# Fitting a nanobody to a YtkA-like domain

The target is a YtkA-like domain-containing protein from Actinomycetes, and the binder is a nanobody (VHH).

Target sequence: MKVAGTRYTVTVLPADPVEVWVTSGRVEAVTLAAVMPSMGHARPPVGTVQADVGRFVAEEDMFAMDGVWELSITLSGAQGREVITFSAVIST

Starting nanobody: QVQLQESGGGLVQAGGSLRLSCAVSGITVSKSRMYWYRQAPGKQRELVAIILSNGETIYADSAKGRFTISRDNTKNTVYLQMDNLKPEDTAVYYCNALYKYGFYWGQGTQVTVSS

This is the structural model for those sequences.
């Protein structure tokens, strides 16, 4: 799933563990958040490890159940900080 | 102990084909995300293909239509079929696994495509 902000472009694998591929810009850190709007259920933000240049993988599972989730990706890097938000349908 | 061992690399003429294999032990391929990467001399390592635990596949633009990632869960092995090879495909090809929250790399296999 490809999403773009003003500074960064990413491809997201929205399944546990969530994986973010930065395709535009240099990013040093990625943090992930998710909320299930139908239930108002949010979980604490999740850190990532950089498994390869531009490849960030969540350090823990994010999705407790199937359904529609709103994901927020916070990217910090040479071009500054950006938050990219989008909805995804999550199924195990 | 987790091990990923690539094989099947070699020298091939442009337009030819190769099939790479990644034999995996210590983790279960069908429960892993499996990746092929490549690194050409002087370049950053780049993604080639992914096979997800559910069997879905994802390809980099450079690989679409020419390369196919697949797996044999009974042999715990991942493959990369490379067709219509070009000199630009010359690189060391690496197998990589994400299993639960562990990352594992193979040592790589050289592919050389001559014109």
């Amino acid at each position: 799933m490809k999403v773009a902000g003003t500074r960064y472009t990413v491809t997201v694998l929205p399944a546990d563990p969530v994986e973010v591929w930065v395709t535009s810009g240099r990013v040093e850190a990625v943090t992930l958040a998710a909320v299930m709007p139908s239930m108002g259920h949010a979980r604490p933000p999740v850190g990532t490890v950089q498994a390869d240049v531009g490849r960030f993988v969540a350090e823990e599972d994010m999705f407790a159940m199937d359904g529609v989730w709103e994901l927020s990706i916070t990217l910090s890097g040479a071009q500054g900080r950006e938050v990219i938000t989008f909805s995804a349908v999550i199924s195990t | 102990q987790v091990q990923l061992q690539e094989s099947g690399g070699g020298l091939v003429q442009a337009g030819g084909s190769l099939r790479l294999s990644c034999a995996v032990s210590g983790i279960t391929v069908s429960k892993s995300r499996m990746y092929w990467y490549r690194q050409a001399p002087g370049k950053q390592r780049e993604l080639v293909a992914i096979i997800l635990s559910n069997g879905e596949t994802i390809y980099a633009d450079s690989a679409k239509g020419r390369f196919t990632i697949s797996r044999d869960n009974t042999k715990n092995t991942v493959y990369l079929q490379m067709d219509n090879l070009k000199p630009e495909d010359t690189a060391v090809y690496y197998c990589n696994a994400l299993y639960k929250y562990g990352f594992y790399w193979g040592q790589g296999t050289q592919v050389t495509v001559s014109s």

The site spans target strands carrying Leu13, Glu19, Trp21 and Arg55, and loops carrying Ala15, Pro17 and the acidic stretch Glu59 to Asp61. Numbering runs sequentially along each chain, without an antibody scheme. Every structure and outcome here is a computed prediction, untested by experiment.

Each variant is made from the best design so far, called the reference, and compared with it.

## The centre of the site and the loops beside it

Q: Is there any binding penalty from Tyr35→Trp in CDR1?

A: Yes, a large one is predicted. Tyr35 hydrogen-bonds to the target's Glu19 and Arg55 and rests against both and Trp21. With tryptophan, no reliable complex emerges. The larger ring lacks the hydroxyl and may fit poorly between these charged side chains.

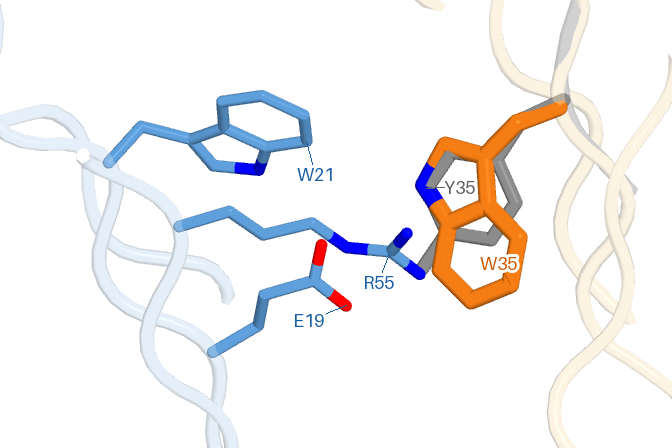
Tyr35→Trp laid onto the reference pose, with the old side chain gray, the new one orange, and target Glu19, Trp21 and Arg55 blue. In every panel, a dashed line is a polar contact in that particular model; some don't hold up in repeat predictions, and the text doesn't count them.

Q: Would Asn96→Tyr in CDR3 leave the nanobody binding any differently from the reference?

A: Yes, far more weakly, by prediction. Asn96 makes a hydrogen bond to target Arg55, while the variant cannot be placed with confidence. A bulky ring may crowd the space around that arginine.

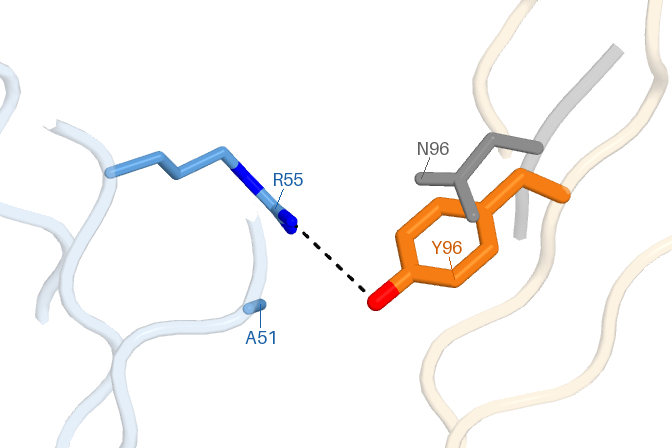
Asn96→Tyr beside target Ala51 and Arg55.

Q: Would the Arg33→Asp + Leu98→Met variant bind more weakly than the reference, or more strongly?

A: Much more weakly, the prediction says. Arg33 in CDR1 forms a salt bridge with target Glu19 and hydrogen-bonds to the backbone of Ala15 and Pro17. Leu98 in CDR3 leans on that proline. The variant finds no convincing position, plausibly because aspartate repels Glu19, though the methionine may contribute.

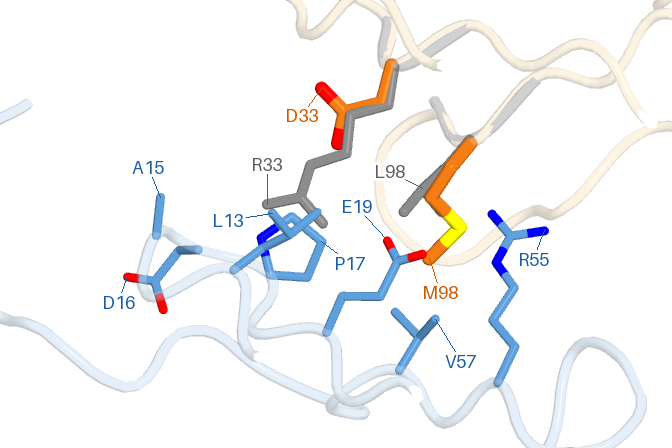
Arg33→Asp + Leu98→Met laid onto the reference pose, near target Ala15, Pro17 and Glu19.

Q: Is Tyr35→Leu + Tyr101→Asn predicted to be the better binder?

A: No, it is predicted to be far worse. Tyr101 in CDR3 lies against target Pro17 and Ala58 to Glu60, hydrogen-bonding to the backbone of Glu60 and Asp61 and to the Asp61 side chain. Asparagine offers much less surface, and leucine cannot make the hydrogen bonds of Tyr35. Either loss could explain why no dependable complex appears.

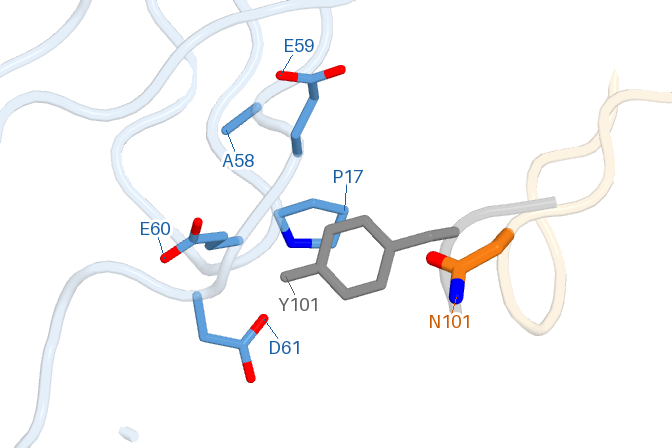
Tyr101→Asn beside target Pro17 and Ala58 to Asp61.

Q: Does Tyr35→Glu + Lys100→Tyr carry a binding penalty?

A: Yes, a heavy computed penalty, and the nanobody's placement becomes uncertain. Lys100 in CDR3 only grazes target Pro17. A glutamate at binder position 35 could attract target Arg55, but it would also face target Glu19. That repulsion is a possible cause, although the two mutations are not separated.

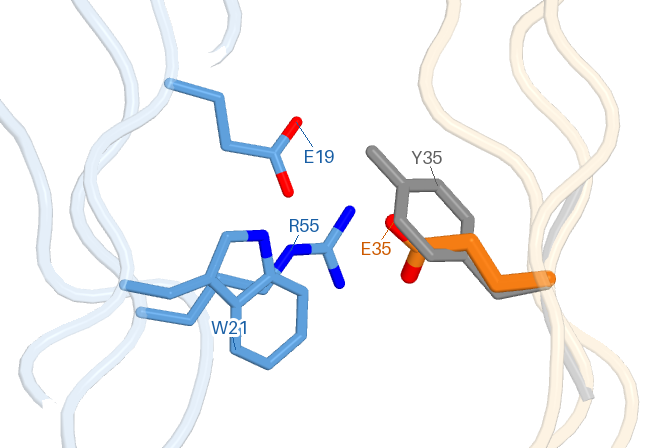
Tyr35→Glu laid onto the reference pose, among target Glu19, Trp21 and Arg55.

Q: Would Arg33→Tyr change how the nanobody binds?

A: Yes, it is expected to bind far more weakly, with no well-defined complex. Tyrosine is large and can donate a hydrogen bond, but it cannot form the salt bridge to target Glu19. This single mutation suggests that arginine's charge, flexible reach or both matter here.

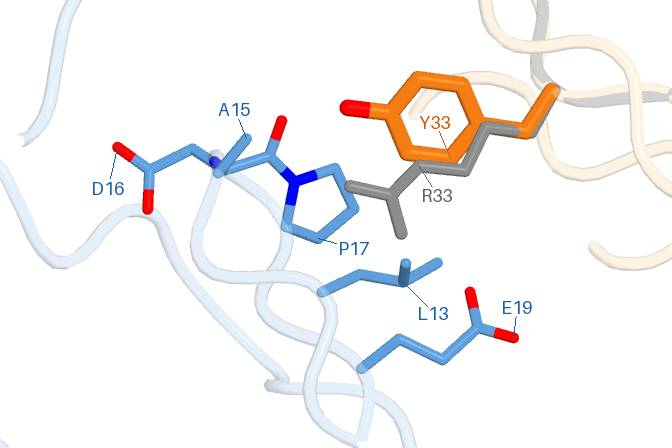
Arg33→Tyr laid onto the reference pose, near target Ala15, Pro17 and Glu19.

Q: Would Arg33→Lys + Asn96→Asp weaken binding or strengthen it?

A: Weaken it, according to the prediction. Lys33 keeps the salt bridge to target Glu19 and hydrogen-bonds to the backbone from Ala15 to Pro17, and binder Ile58 gains contact with target Leu13. Asp96, however, loses the hydrogen bond to target Arg55 despite its complementary charge. Lysine seems able to do much of arginine's job, but the decline cannot be assigned to either mutation alone.

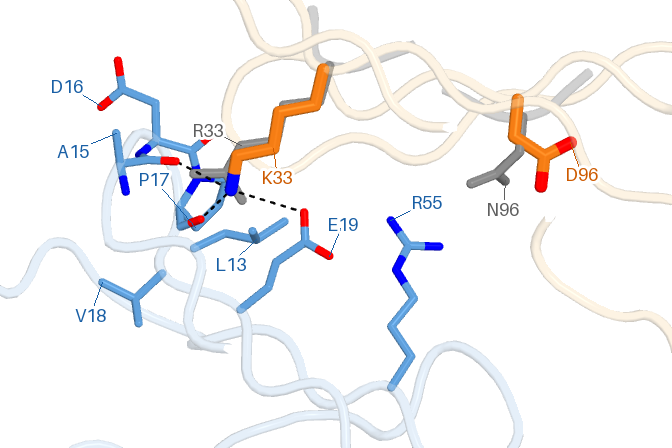
Arg33→Lys + Asn96→Asp with target Ala15 to Glu19 and Arg55.

Q: Is Tyr35→Asp + Phe103→Leu predicted to bind better?

A: No, far worse, and no trustworthy arrangement is found. Phe103 in CDR3 covers target Ala51, Arg55 and Val57, so both mutations alter partners of Arg55. A short acid near target Glu19, together with the loss of both aromatic rings, may leave this patch poorly matched.

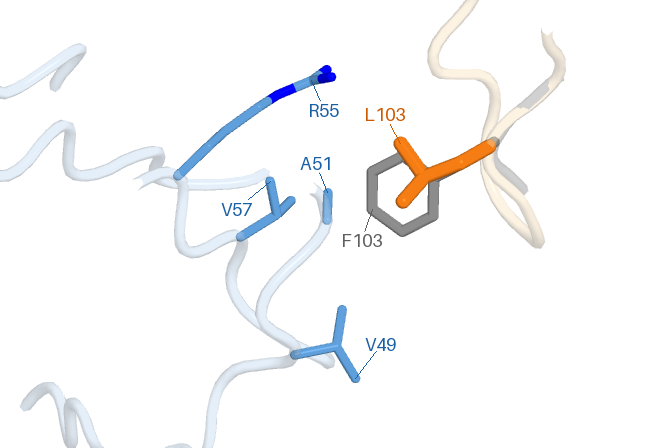
Phe103→Leu laid onto the reference pose, near target Ala51, Arg55 and Val57.

## CDR2 and the tip of CDR3

Q: Any binding penalty from Leu52→Gln + Tyr101→Phe?

A: None is predicted, and no bonus either, so the starting design remains the reference. Binder Leu52 in CDR2 only brushes target Leu13, and glutamine makes no lasting contact, while binder Ile58 now meets Leu13. Phe101 gives up the tyrosine's hydrogen bonds but still lies against target Pro17, Glu59 and Glu60. This suggests that the ring supplies much of the position's value.

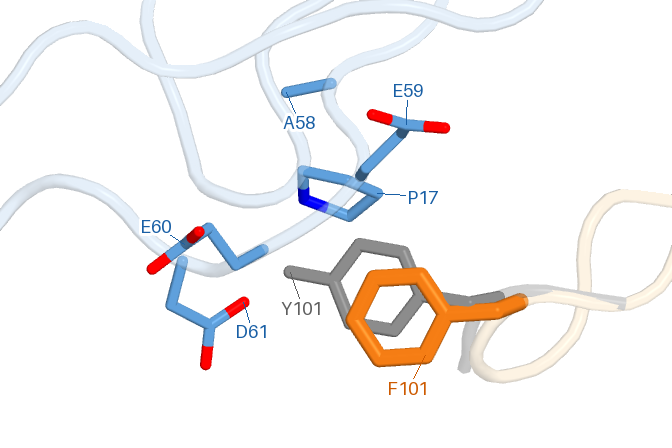
Tyr101→Phe beside target Pro17, Glu59, Glu60 and Asp61.

Q: Would Leu52→Asp + Gly102→Lys bind any differently from the reference?

A: Yes, more strongly as modelled, and both mutations are carried forward. Binder Asp52 just skims target Ala15, and Lys102 in CDR3, like the glycine, has no consistent partner. Elsewhere, binder Arg33, Ile50 and Ile58 gain packing against target Glu19, Leu13 and Thr11, respectively. Binder Tyr37 loses its packing with target Trp21, as does Tyr101 with target Ala58. The nanobody may settle a little differently, but the mutated residues' own contacts do not explain the gain.

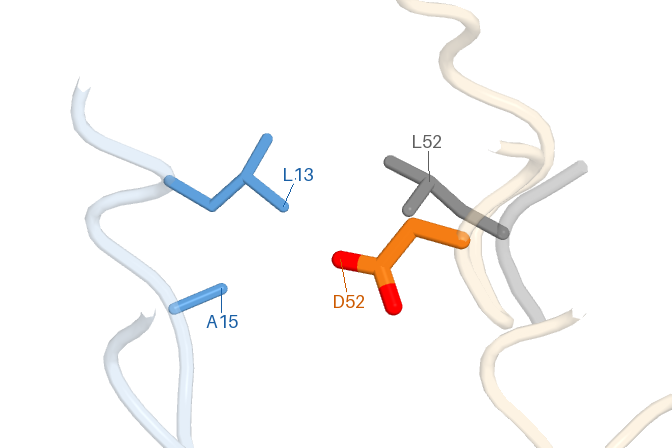
Leu52→Asp near target Leu13 and Ala15.

## Around target Glu19, Arg55 and Pro17

Q: Would the Tyr35→His variant bind more weakly than this reference, or more strongly?

A: Far more weakly, in the computed result. Tyr35 still links target Glu19 and Arg55, whereas the histidine variant has no clear place on the target. The shorter side chain may be unable to serve both partners.

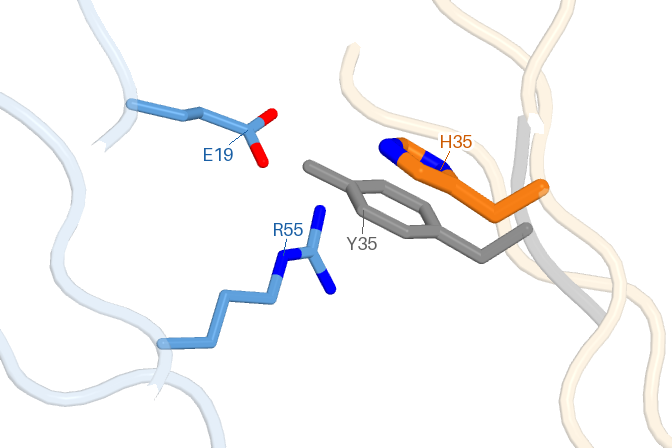
Tyr35→His with target Glu19 and Arg55.

Q: Is Tyr35→His + Phe103→Asp predicted to be the better binder?

A: Yes, it is predicted to be better, and it becomes the reference. His35 hydrogen-bonds to target Glu19, and Asp103 trades the phenylalanine's packing for a salt bridge to target Arg55. Binder Tyr37 and Tyr101 regain target Trp21 and Ala58, respectively. Binder Ile58 and Ala60 leave Trp21, and Arg33 stops packing against target Pro17.

Only Asp103 distinguishes this variant from the previous one, so it is what makes His35 workable. The pair probably divides the tyrosine's job, one residue for each target charge. Whether Asp103 would help alongside Tyr35 is untested.

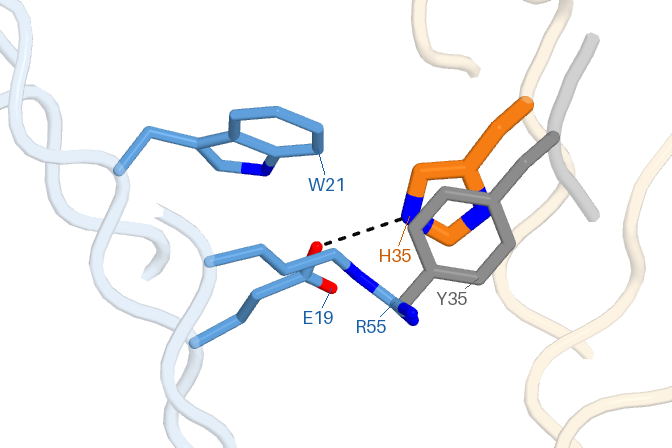
Tyr35→His with target Glu19, Trp21 and Arg55.

Q: Is there a binding penalty from Arg33→Met + Tyr101→Lys?

A: Yes, a severe one is predicted, leaving no credible complex. Methionine cannot reproduce the salt bridge to target Glu19 or arginine's hydrogen bonds to the target backbone. Lysine matches the acidic loop in charge but lacks a flat ring to set against target Pro17. Either change could be responsible.

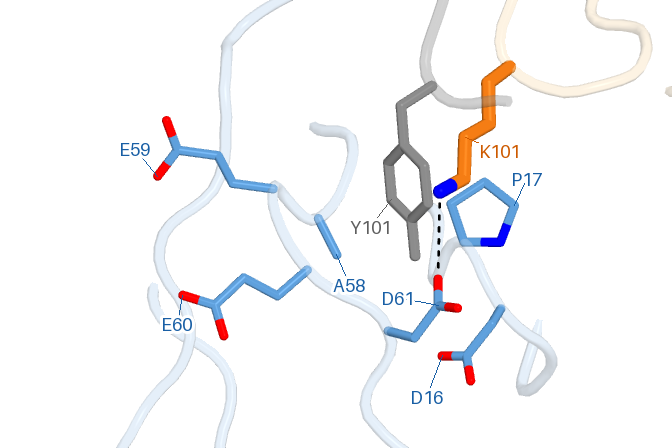
Tyr101→Lys near target Pro17, Glu59, Glu60 and Asp61.

Q: Would Asn96→Ser make any difference to binding?

A: Yes, predicted binding is stronger, and Ser96 joins the reference. By now Asn96 has only a marginal contact with target Arg55, and serine has no steady one, so direct contacts do not account for the improvement. A smaller residue may leave room for Arg55 to pair with binder Asp103, a reading consistent with the earlier poor result for bulky tyrosine.

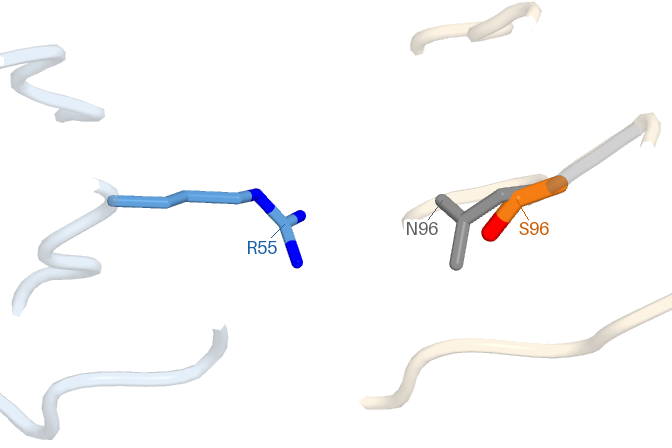
Asn96→Ser beside target Arg55.

Q: Would Arg33→Glu + Leu98→Tyr give weaker or stronger binding?

A: Much weaker binding is expected, and the complex is no longer well defined. As with aspartate, an acid replaces the positive partner of target Glu19 and probably repels it. Tyrosine may also be too large where Leu98 meets target Pro17, but its effect is not isolated.

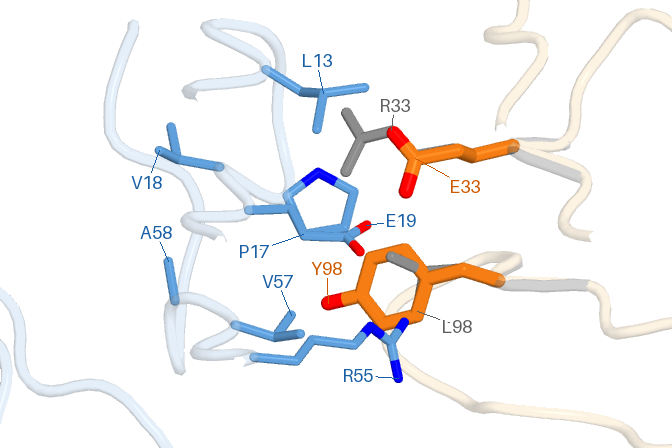
Arg33→Glu + Leu98→Tyr laid onto the reference pose, near target Leu13, Pro17 and Glu19.

## CDR3 and the acidic loop

Q: Is Tyr101→Asn + Asp103→Glu predicted to improve on the reference?

A: No, it is predicted to bind far worse, with no secure placement. Asparagine removes the ring lying against target Pro17 and the acidic loop. Glutamate keeps the charge that pairs with target Arg55, but its extra length could disturb the geometry. This pair cannot tell us whether Glu103 alone is tolerated.

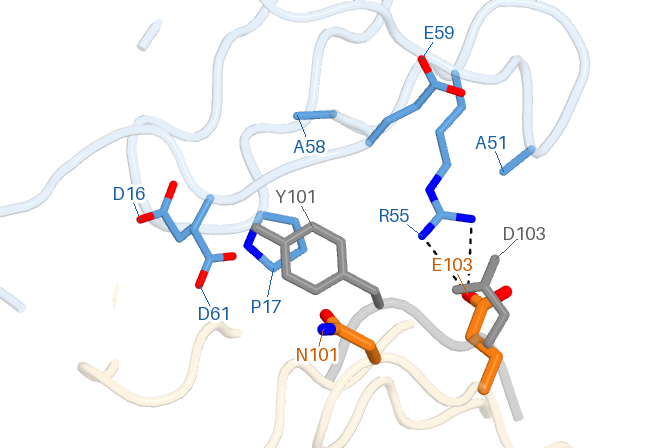
Tyr101→Asn + Asp103→Glu with target Pro17, Arg55, Glu59 and Asp61.

Q: Does binding pay any price for the nanobody mutations Asp52→Val + Tyr101→Val?

A: Yes, a steep predicted price, and the nanobody's position is left in doubt. Binder Asp52 has only glancing contact with target Leu13 and Ala15, whereas Tyr101 runs along target Ala58 to Asp61. Losing the ring is the likelier cause, though a role for position 52 cannot be excluded.

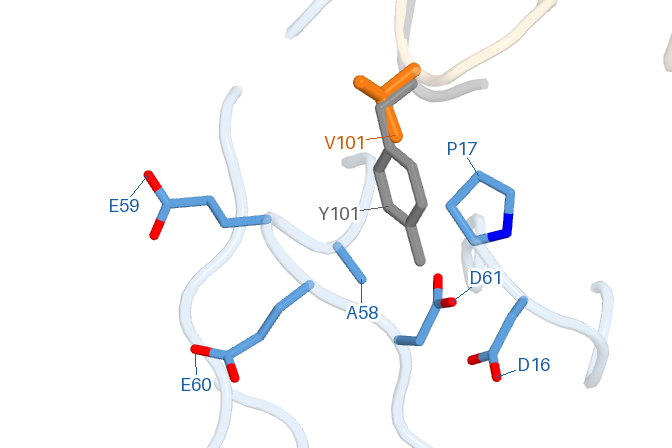
Tyr101→Val beside target Pro17 and Ala58 to Asp61.

Q: Would Tyr101→Ile leave the nanobody binding any differently?

A: Yes, more weakly as modelled, so the reference stands. Isoleucine still meets target Pro17 but loses the packing and hydrogen bonds along Ala58 to Asp61. Set beside the phenylalanine variant, this suggests that reaching the loop takes an aromatic ring's length and shape as well as hydrophobicity.

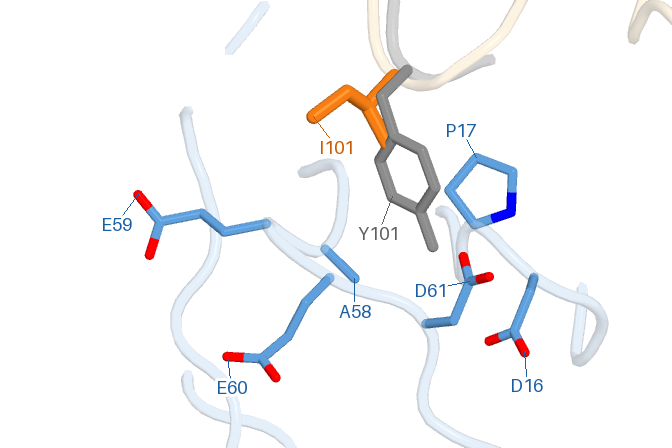
Tyr101→Ile beside target Pro17 and Ala58 to Asp61.

## The whole interface

The best design carries Tyr35→His + Leu52→Asp + Asn96→Ser + Gly102→Lys + Phe103→Asp. It is predicted to bind far better than the starting nanobody, and its interface is modelled with confidence.

Final sequence: QVQLQESGGGLVQAGGSLRLSCAVSGITVSKSRMHWYRQAPGKQRELVAIIDSNGETIYADSAKGRFTISRDNTKNTVYLQMDNLKPEDTAVYYCSALYKYKDYWGQGTQVTVSS

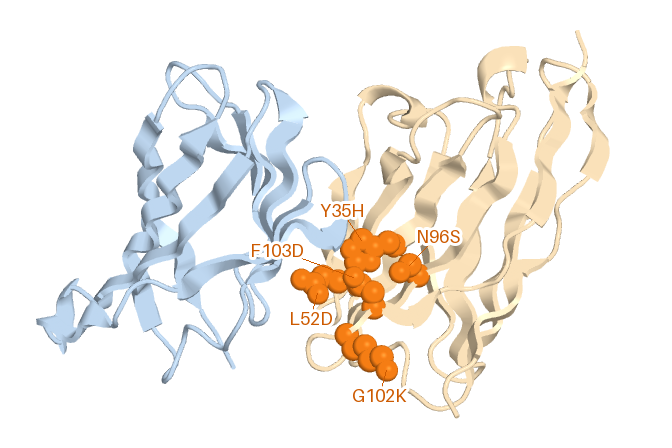
The final complex, with the target pale blue, the binder pale orange, and side chains that differ from the start as orange spheres.

What does this target want from a binder? The predictions favor a positive hydrogen-bond donor at binder position 33, with arginine best supported, to engage target Glu19 and the nearby backbone. At binder position 101 they favor an aromatic ring against target Pro17 and the acidic loop, with the hydroxyl apparently less important.

They also favor polar partners for both Glu19 and Arg55 of the target. Binder Tyr35 can serve both, but His35 with Asp103 does better, and a small serine at 96 improves that arrangement. Binder Asp52 and Lys102 help as a pair, for unclear reasons.

Around these, binder Tyr37 and Leu47 cover target Trp21, binder Ile50 and Ile58 cover target Leu13, and binder Leu98 meets target Pro17. Binder Arg45 forms a salt bridge with target Asp52. None of these supporting positions is varied on its own.

The predictions argue against acidic or neutral replacements for binder Arg33, a bulky ring at 96, a non-aromatic residue at 101, and replacing Tyr35 without giving target Arg55 a new partner.